Researcher: The target is a STAS/SEC14 domain-containing protein from an unclassified Sphingomonas.

Target sequence: MYKVVVDRSHAMVNVVAEGFVTEAEIGEAAGALHGAIRSLGERAGSHVTLYDFARLDIASPKVLARFATYFTDPIYSAIWARRVALVTGSPLVHLQMARVRSDRVNLRVFDDRRAAIAWLLGRATVH

Starting minibinder sequence: ERVDPRDAKFTPAQLRFLEENVDLDELFRFALDGEPPEPGSPLDRFFAKNPEHREYVERLIRARR

In silico complex, binder last:
């Protein structure tokens, strides 16, 4: 299952996923994420995104491959953010997500939600 | 019952060992489909030394059925 929540005060989009995600669900979640980002208006693109995968099971190879394209293929640039944090609680999911790399998206993997949010909302004065 | 993904306690050294020495596709096939590791493989040996981690993965497999 998935859920997309907008925190307008912080220009942050929170994507929560739990359990075993299907190919249909990842496509639906990407559409919902795109809609949520568009709702930010002029802040879209300068926003931050939190992928809260604390209760997510490991993904199938097809789902993982599709998820990775969302950060690497320019056709999906509309869902990119200034910073992206992935929160995992599972070492197996951590190993999967460590294989997701992007030269275009500032993406980091965390095992602690508070640390992820602190990094996402860090000021530009972190120079 | 439900398995909490946070119940596994893999150390950073164990995660590095798995990344460097184990065919992770074999690990993911086991964790997804229950396909046992090849006898004598690095993954099989890891689970022989770390039976609680094998048990955690087996609990995940059962919880999905």
């Amino acid at each position: 299952m998935y859920k997309v929540v907008v925190d307008r005060s912080h220009a942050m989009v929170n994507v929560v996923a739990e359990g075993f995600v299907t190919e249909a669900e990842i496509g639906e979640a990407a559409g919902a994420l795109h809609g949520a980002i568009r709702s930010l208006g002029e802040r879209a693109g300068s926003h931050v995104t939190l992928y809260d995968f604390a209760r997510l099971d490991i993904a199938s190879p097809k789902v993982l491959a599709r998820f990775a394209t969302y950060f690497t293929d320019p056709i999906y640039s509309a869902i990119w953010a200034r910073r992206v944090a992935l929160v995992t609680g599972s070492p197996l999911v951590h190993l999967q997500m460590a294989r997701v790399r992007s030269d275009r998206v500032n993406l980091r993997v965390f095992d602690d939600r508070r640390a992820a949010i602190a990094w996402l909302l860090g000021r530009a004065t972190v120079h | 019952e439900r398995v909490d993904p946070r119940d596994a306690k893999f150390t950073p050294a164990q995660l590095r060992f798995l990344e460097e020495n184990v065919d992770l596709d074999e690990l993911f096939r086991f964790a997804l489909d229950g396909e046992p590791p090849e006898p004598g493989s690095p993954l099989d040996r890891f689970f022989a030394k770390n039976p609680e981690h094998r048990e955690y993965v087996e609990r995940l497999i059962r919880a999905r059925r």

Modeller: All structures and outcomes here are computed predictions rather than measurements.

Researcher: Is p.Arg2His/p.Arg6Glu/p.Leu27Ser/p.Val57Arg likely to make the binder stickier toward the target?

Modeller: No, likely far less sticky. In the starting binder, loop residue Arg6 rests against target Gly89, Leu27 covers target Leu92, and Arg2 and Val57 only graze the target. The variant has no reliable placement, so its contacts are unknown. Putting a small polar serine and a charged arginine near that leucine plausibly spoils a hydrophobic patch.

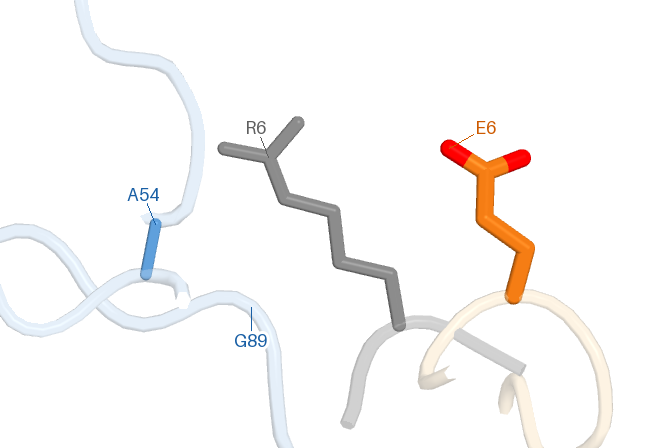
Binder p.Arg6Glu near target Ala54 and Gly89, overlaid on the earlier pose, with the old side chain gray, the new one orange and target residues blue. The close-ups each come from a single predicted structure, whose polar contacts are dashed; the text goes by what most predictions agree on, which may be fewer bonds.

Researcher: How would you describe the impact of p.Phe10Thr/p.Val57Ala on binding?

Modeller: Strongly negative, most likely. The binder's Phe10, in a loop, lies against target Pro91, and aromatic faces suit proline rings well. Threonine offers much less surface, and alanine shortens a side chain that scarcely reaches target Leu92. The binding position becomes uncertain, but lost nonpolar coverage is a reasonable inference.

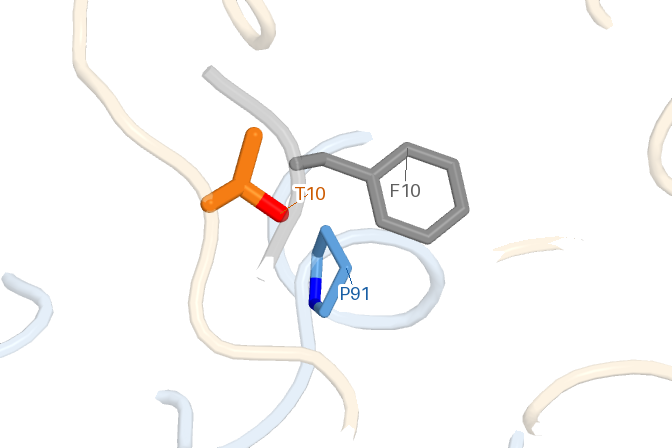
Binder p.Phe10Thr beside target Pro91.

Researcher: What happens to binding if we go with p.Arg2Asn/p.Leu15Ala/p.Ala31Ile/p.Arg64Val?

Modeller: It is predicted to get much weaker, with no dependable pose. The binder's Arg64, in helix 4, leans on target Phe20 and forms a salt bridge with target Asp57, which valine cannot do. Alanine also trims binder Leu15 where it meets target Leu95, while isoleucine adds bulk against target Ile58. Any of these could contribute.

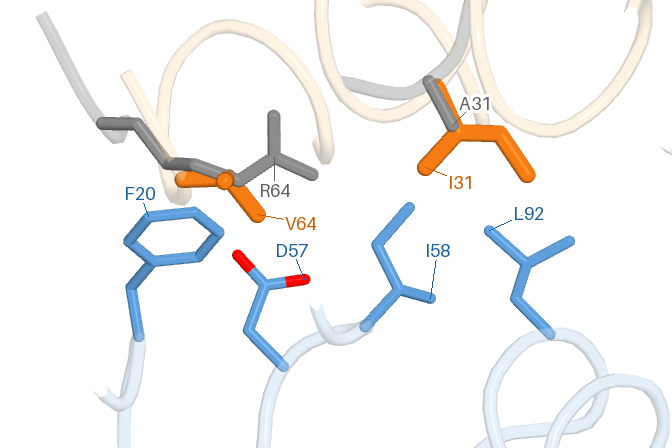
Binder p.Arg64Val and p.Ala31Ile with target Phe20, Asp57, Ile58 and Leu92, overlaid on the earlier pose.

Researcher: If p.Asp4Lys/p.Pro5Leu/p.Arg6Lys/p.Arg64Asp were made, would binding to the target suffer?

Modeller: Yes, it is expected to suffer. The binder's Asp4 and Pro5 sit by target Arg55, with the proline also touching target Ser90. The new arrangement is unclear, but the charges look unhelpful: Lys4 would approach that arginine, and Asp64 would face target Asp57. Replacing proline may also loosen the binder's loop.

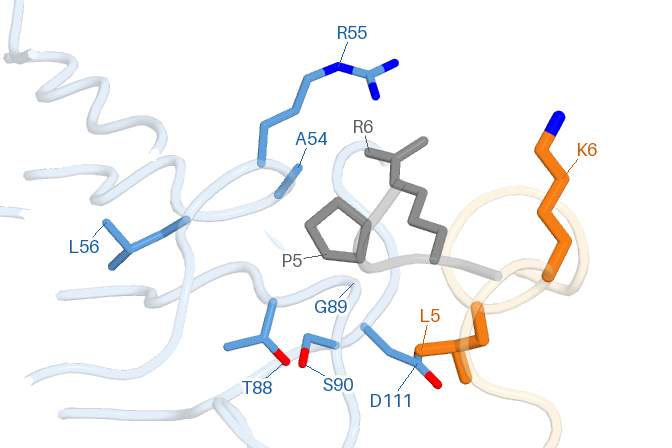
Binder p.Pro5Leu and p.Arg6Lys near target Arg55, Gly89 and Ser90, overlaid on the earlier pose.

Researcher: Is p.Arg2Lys/p.Leu18Ser/p.Leu27Lys/p.Leu32Phe likely to make the binder stickier?

Modeller: No, likely much less sticky, and the model cannot place it with confidence. Both Leu27 and Leu32 belong to the binder's helix 2, the first meeting target Leu92 and the second fitting against target Phe20, Ile58 and Ser60. Lysine brings charge to a greasy contact, and a rigid phenylalanine may fit poorly. Serine also shortens binder Leu18, which brushes target Leu95.

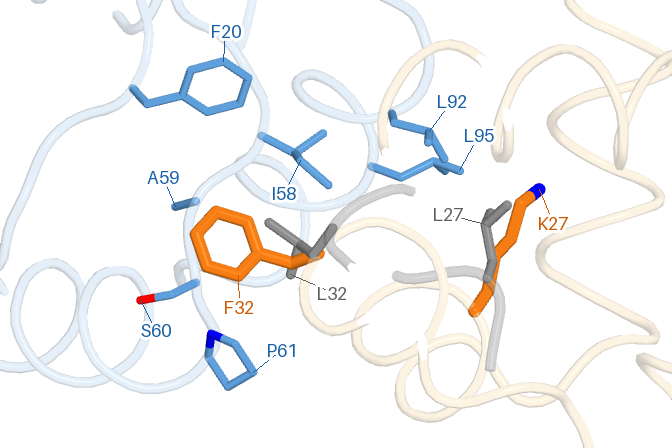
Binder p.Leu32Phe and p.Leu27Lys with target Phe20, Ile58, Ser60 and Leu92.

Researcher: How would you describe the impact of p.Leu32Met/p.Arg64Asn?

Modeller: Negative, most likely. Both binder positions contact target Phe20 in the parent sequence. Methionine stays hydrophobic but gives up leucine's branched shape, and asparagine is too short and uncharged to reproduce the salt bridge to target Asp57. With no trustworthy pose, the two effects cannot be separated.

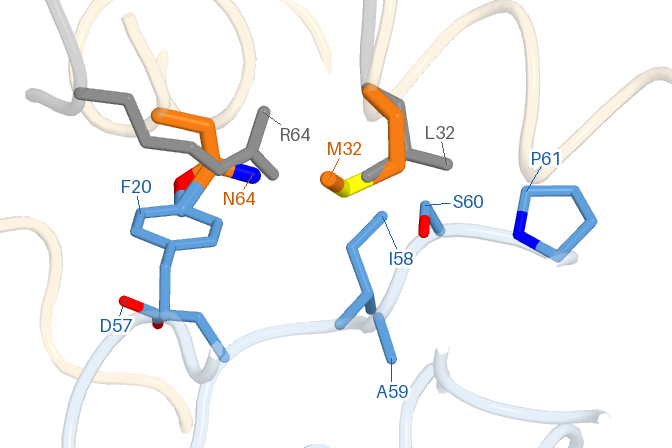
Binder p.Leu32Met and p.Arg64Asn around target Phe20, Asp57 and Ile58.

Researcher: What happens if we go with p.Ala8Leu/p.Arg64Tyr?

Modeller: Predicted binding gets weaker, and the placement is again doubtful. Tyrosine could in principle lie against target Phe20, but it has no positive charge for target Asp57, a lack shared by every replacement of binder Arg64 so far. Leucine also enlarges a binder loop residue that just skims target Pro91, where room may be limited.

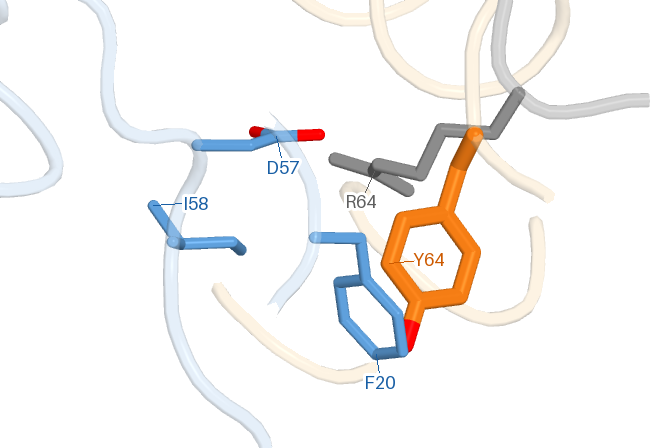
Binder p.Arg64Tyr with target Phe20, Asp57 and Ile58, overlaid on the earlier pose.

Researcher: If p.Val3Ile/p.Arg6Ser/p.Leu15Ile/p.Phe28Ile were made, would binding suffer?

Modeller: Yes, the prediction is that it would. The binder's Phe28 spans Leu95, Gln96 and Arg99 on a target helix, a breadth isoleucine is unlikely to match. Binder Leu15 changes shape beside the same Leu95, Arg6 loses its reach, and Val3 has no lasting contact to lose. No clear pose emerges to show which matters most.

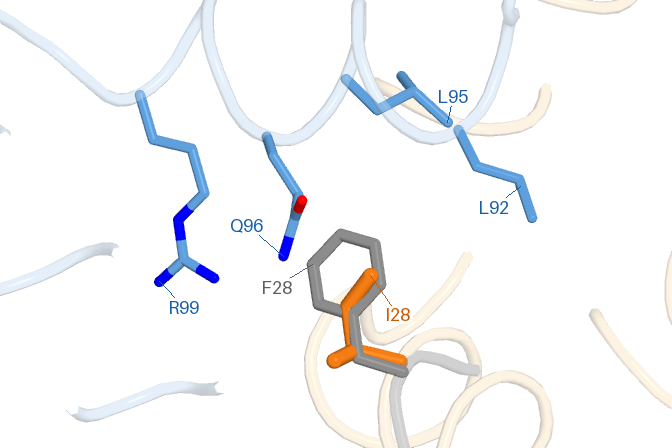
Binder p.Phe28Ile with target Leu92, Leu95, Gln96 and Arg99.

Researcher: Is p.Leu15Met/p.Tyr56Trp likely to make the binder stickier?

Modeller: Yes, likely stickier. In the binder's helix 1, Leu15 contacts only target Leu95, whereas the longer, flexible methionine also reaches Pro91 and His94. In helix 4, Tyr56 contacts target Leu92, and tryptophan's larger ring system covers Pro91 as well. Binder Leu18 also settles onto target Leu95. Fuller burial of this mostly nonpolar helix probably explains the gain, though neither mutation appears alone. Both enter the parent sequence.

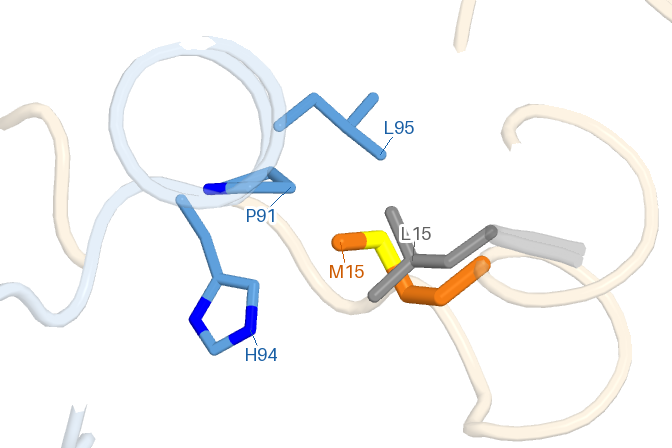
Binder p.Leu15Met with target Pro91, His94 and Leu95.

Researcher: How would you describe the impact of p.Arg6Ile/p.Met15Ile on that new parent sequence?

Modeller: Very negative, most likely, with no convincing pose. Isoleucine is shorter than methionine and branches next to the backbone, so it probably cannot stretch across target Pro91, His94 and Leu95. The binder simultaneously loses the long, charged Arg6 beside target Gly89, which may matter too.

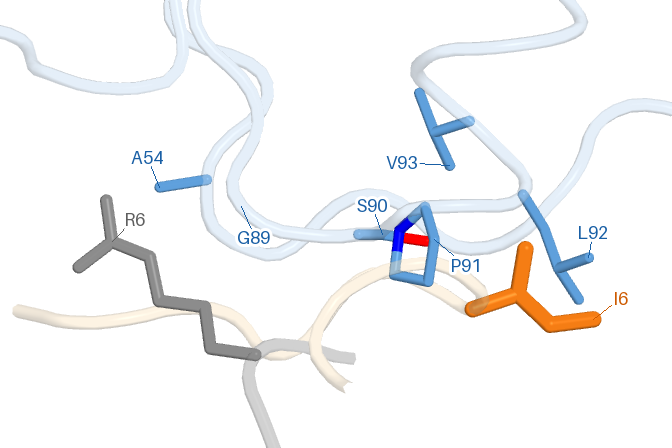
Binder p.Arg6Ile near target Ala54, Gly89 and Ser90, overlaid on the earlier pose.

Researcher: What happens if we go with p.Arg6Tyr/p.Leu24Ala/p.Phe28Leu/p.Arg64Tyr?

Modeller: Modelled binding gets far weaker. The binder's Leu24 and Phe28 both press on target Leu95 from helix 2, and both shrink. The tyrosines replace binder Arg6 at target Gly89 and binder Arg64 at the salt bridge to target Asp57. The resulting geometry is uncertain, but several separate contacts are probably disturbed at once.

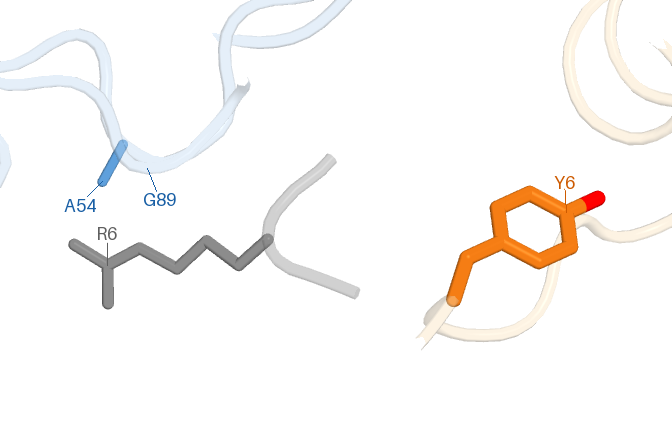
Binder p.Arg6Tyr near target Ala54 and Gly89, overlaid on the earlier pose.

Researcher: If p.Arg6Lys/p.Phe10Tyr/p.Asp25Leu/p.Val57Ile were made, would binding suffer?

Modeller: Yes, it is predicted to suffer badly. The binder's Asp25, in helix 2, forms a salt bridge with target Arg99 that leucine cannot make. The other mutations are chemically milder, altering binder side chains beside target Gly89, Pro91 and Leu92. The lost charge pair is a natural suspect, but there is no reliable complex to confirm it.

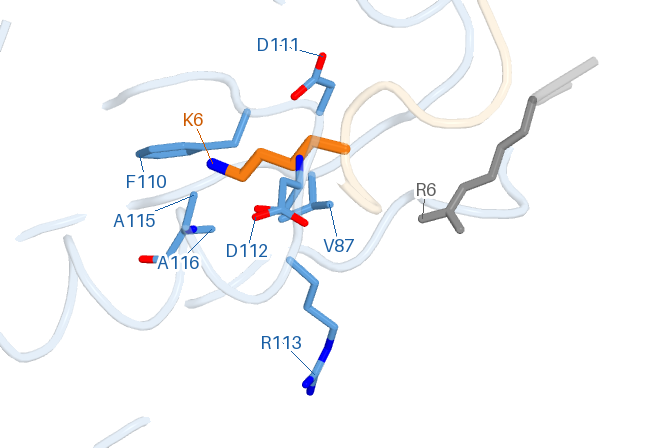
Binder p.Arg6Lys with target Val87, Asp111 and Asp112, overlaid on the earlier pose.

Researcher: Is p.Glu19Pro/p.Phe28Val likely to make the binder stickier?

Modeller: No, likely far less sticky, with its position on the target unresolved. The binder's Glu19 lies against target Leu95, and proline, lacking a backbone amide hydrogen, may distort helix 1 there. Valine removes the ring spanning target Leu95, Gln96 and Arg99. Isoleucine, leucine and valine at binder position 28 all accompany predicted losses, suggesting a need for a broad side chain.

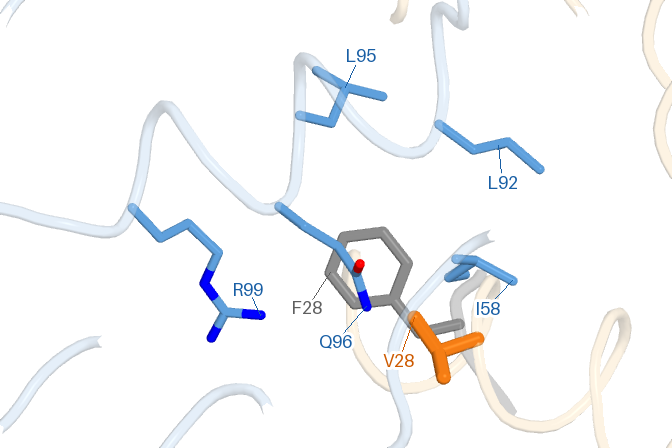
Binder p.Phe28Val with target Leu95, Gln96 and Arg99.

Researcher: How would you describe the impact of p.Asp25Glu/p.Val57Tyr?

Modeller: Strongly negative, most likely. Binder Glu25 keeps the salt bridge to target Arg99, and Tyr57 makes fuller contact with target Leu92 than valine does. Binder Asp4 even gains a salt bridge to target Arg55, while Pro5 trades target Ser90 for Leu56 and Asp57. However, binder Ala8 comes away from target Pro91, and Met15 from target His94. The larger side chains may shift the binder's seating, although the contacts do not fully explain so large a drop.

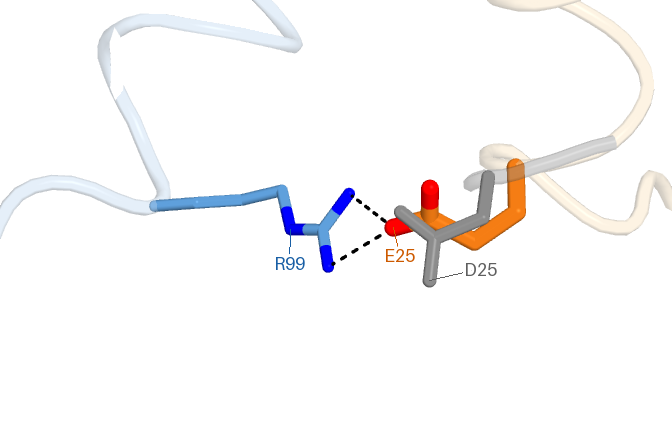
Binder p.Asp25Glu with target Arg99.

Researcher: What happens if we go with p.Ala8Gly/p.Glu19Gln/p.Asp33Asn/p.Val57Ile?

Modeller: Predicted binding improves greatly, and all four mutations join the parent sequence. Binder Ile57 sits against target Leu92, which valine only grazes, and binder Pro5 gains target Leu56. Gln19 keeps glutamate's contact with target Leu95 without its charge, which may suit that nonpolar neighbor. Gly8 retreats from target Pro91, and position 33 has no stable contact before or after. No single mutation earns the credit, especially as Ile57 also appears in an earlier trial with a large predicted loss.

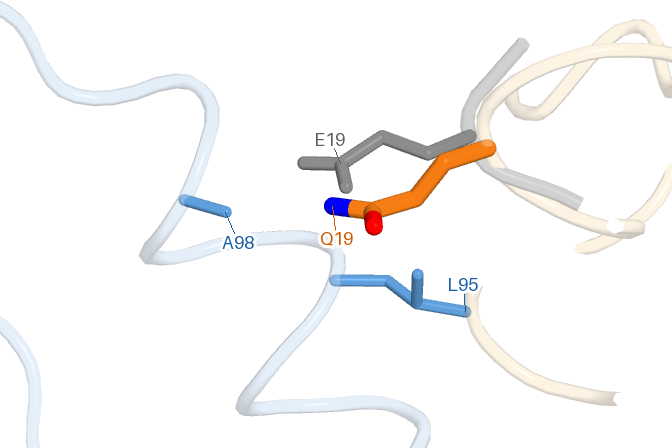
Binder p.Glu19Gln with target Leu95 and Ala98.

Researcher: If p.Arg6Met/p.Phe10Tyr were made, would binding suffer?

Modeller: Yes, it is expected to suffer severely. In the parent sequence, Arg6 lies along target Ala54, Arg55 and Gly89, despite the like charge of Arg55. Methionine removes that repulsion but holds none of those contacts. Binder Tyr10 still meets target Pro91, and binder Leu60 picks up target Asp57. Elsewhere, binder Pro5 leaves target Leu56, Phe28 leaves target Ile58, and Arg64 loses its salt bridge. Arg6 may help anchor the whole pose, though tyrosine's added hydroxyl could share the blame.

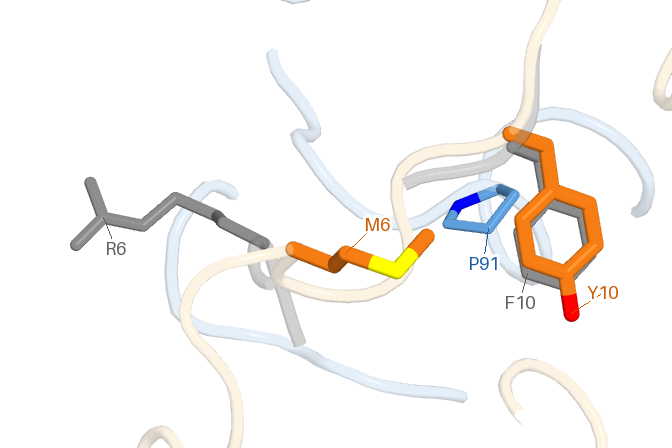
Binder p.Arg6Met and p.Phe10Tyr with target Pro91, the old binder overlaid on the new pose.

Researcher: Which design is best overall?

Modeller: The one carrying p.Ala8Gly/p.Leu15Met/p.Glu19Gln/p.Asp33Asn/p.Tyr56Trp/p.Val57Ile. It is predicted to bind far better than the starting binder, and its interface is modelled with confidence.

Final sequence: ERVDPRDGKFTPAQMRFLQENVDLDELFRFALNGEPPEPGSPLDRFFAKNPEHREWIERLIRARR

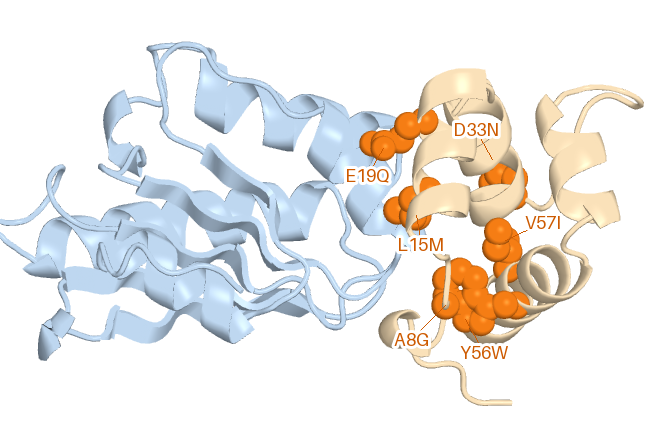
The whole final complex, with the target pale blue, the binder pale orange and side chains that differ from the start shown as orange spheres.

Researcher: What does this target want from a binder?

Modeller: The predictions favor close, largely nonpolar coverage of target Pro91, Leu92 and Leu95. The binder supplies aromatic rings at Phe10, Phe28 and Trp56, a flexible Met15, aliphatic Leu18, Leu27 and Ile57, and a neutral Gln19. Binder Leu32 covers a second patch around target Phe20 and Ile58.

They also favor two salt bridges, binder Asp25 to target Arg99 and binder Arg64 to target Asp57, with binder Pro5 and Arg6 lying along the target loop around Arg55.

They disfavor replacing binder Arg6 or Arg64, shrinking Phe10 or Phe28, making position 27 polar, or putting proline at position 19. Extra bulk is not automatically useful, as the variants with Phe32 or Tyr57 suggest. Every trial combines mutations, so each preference for a single position remains an inference.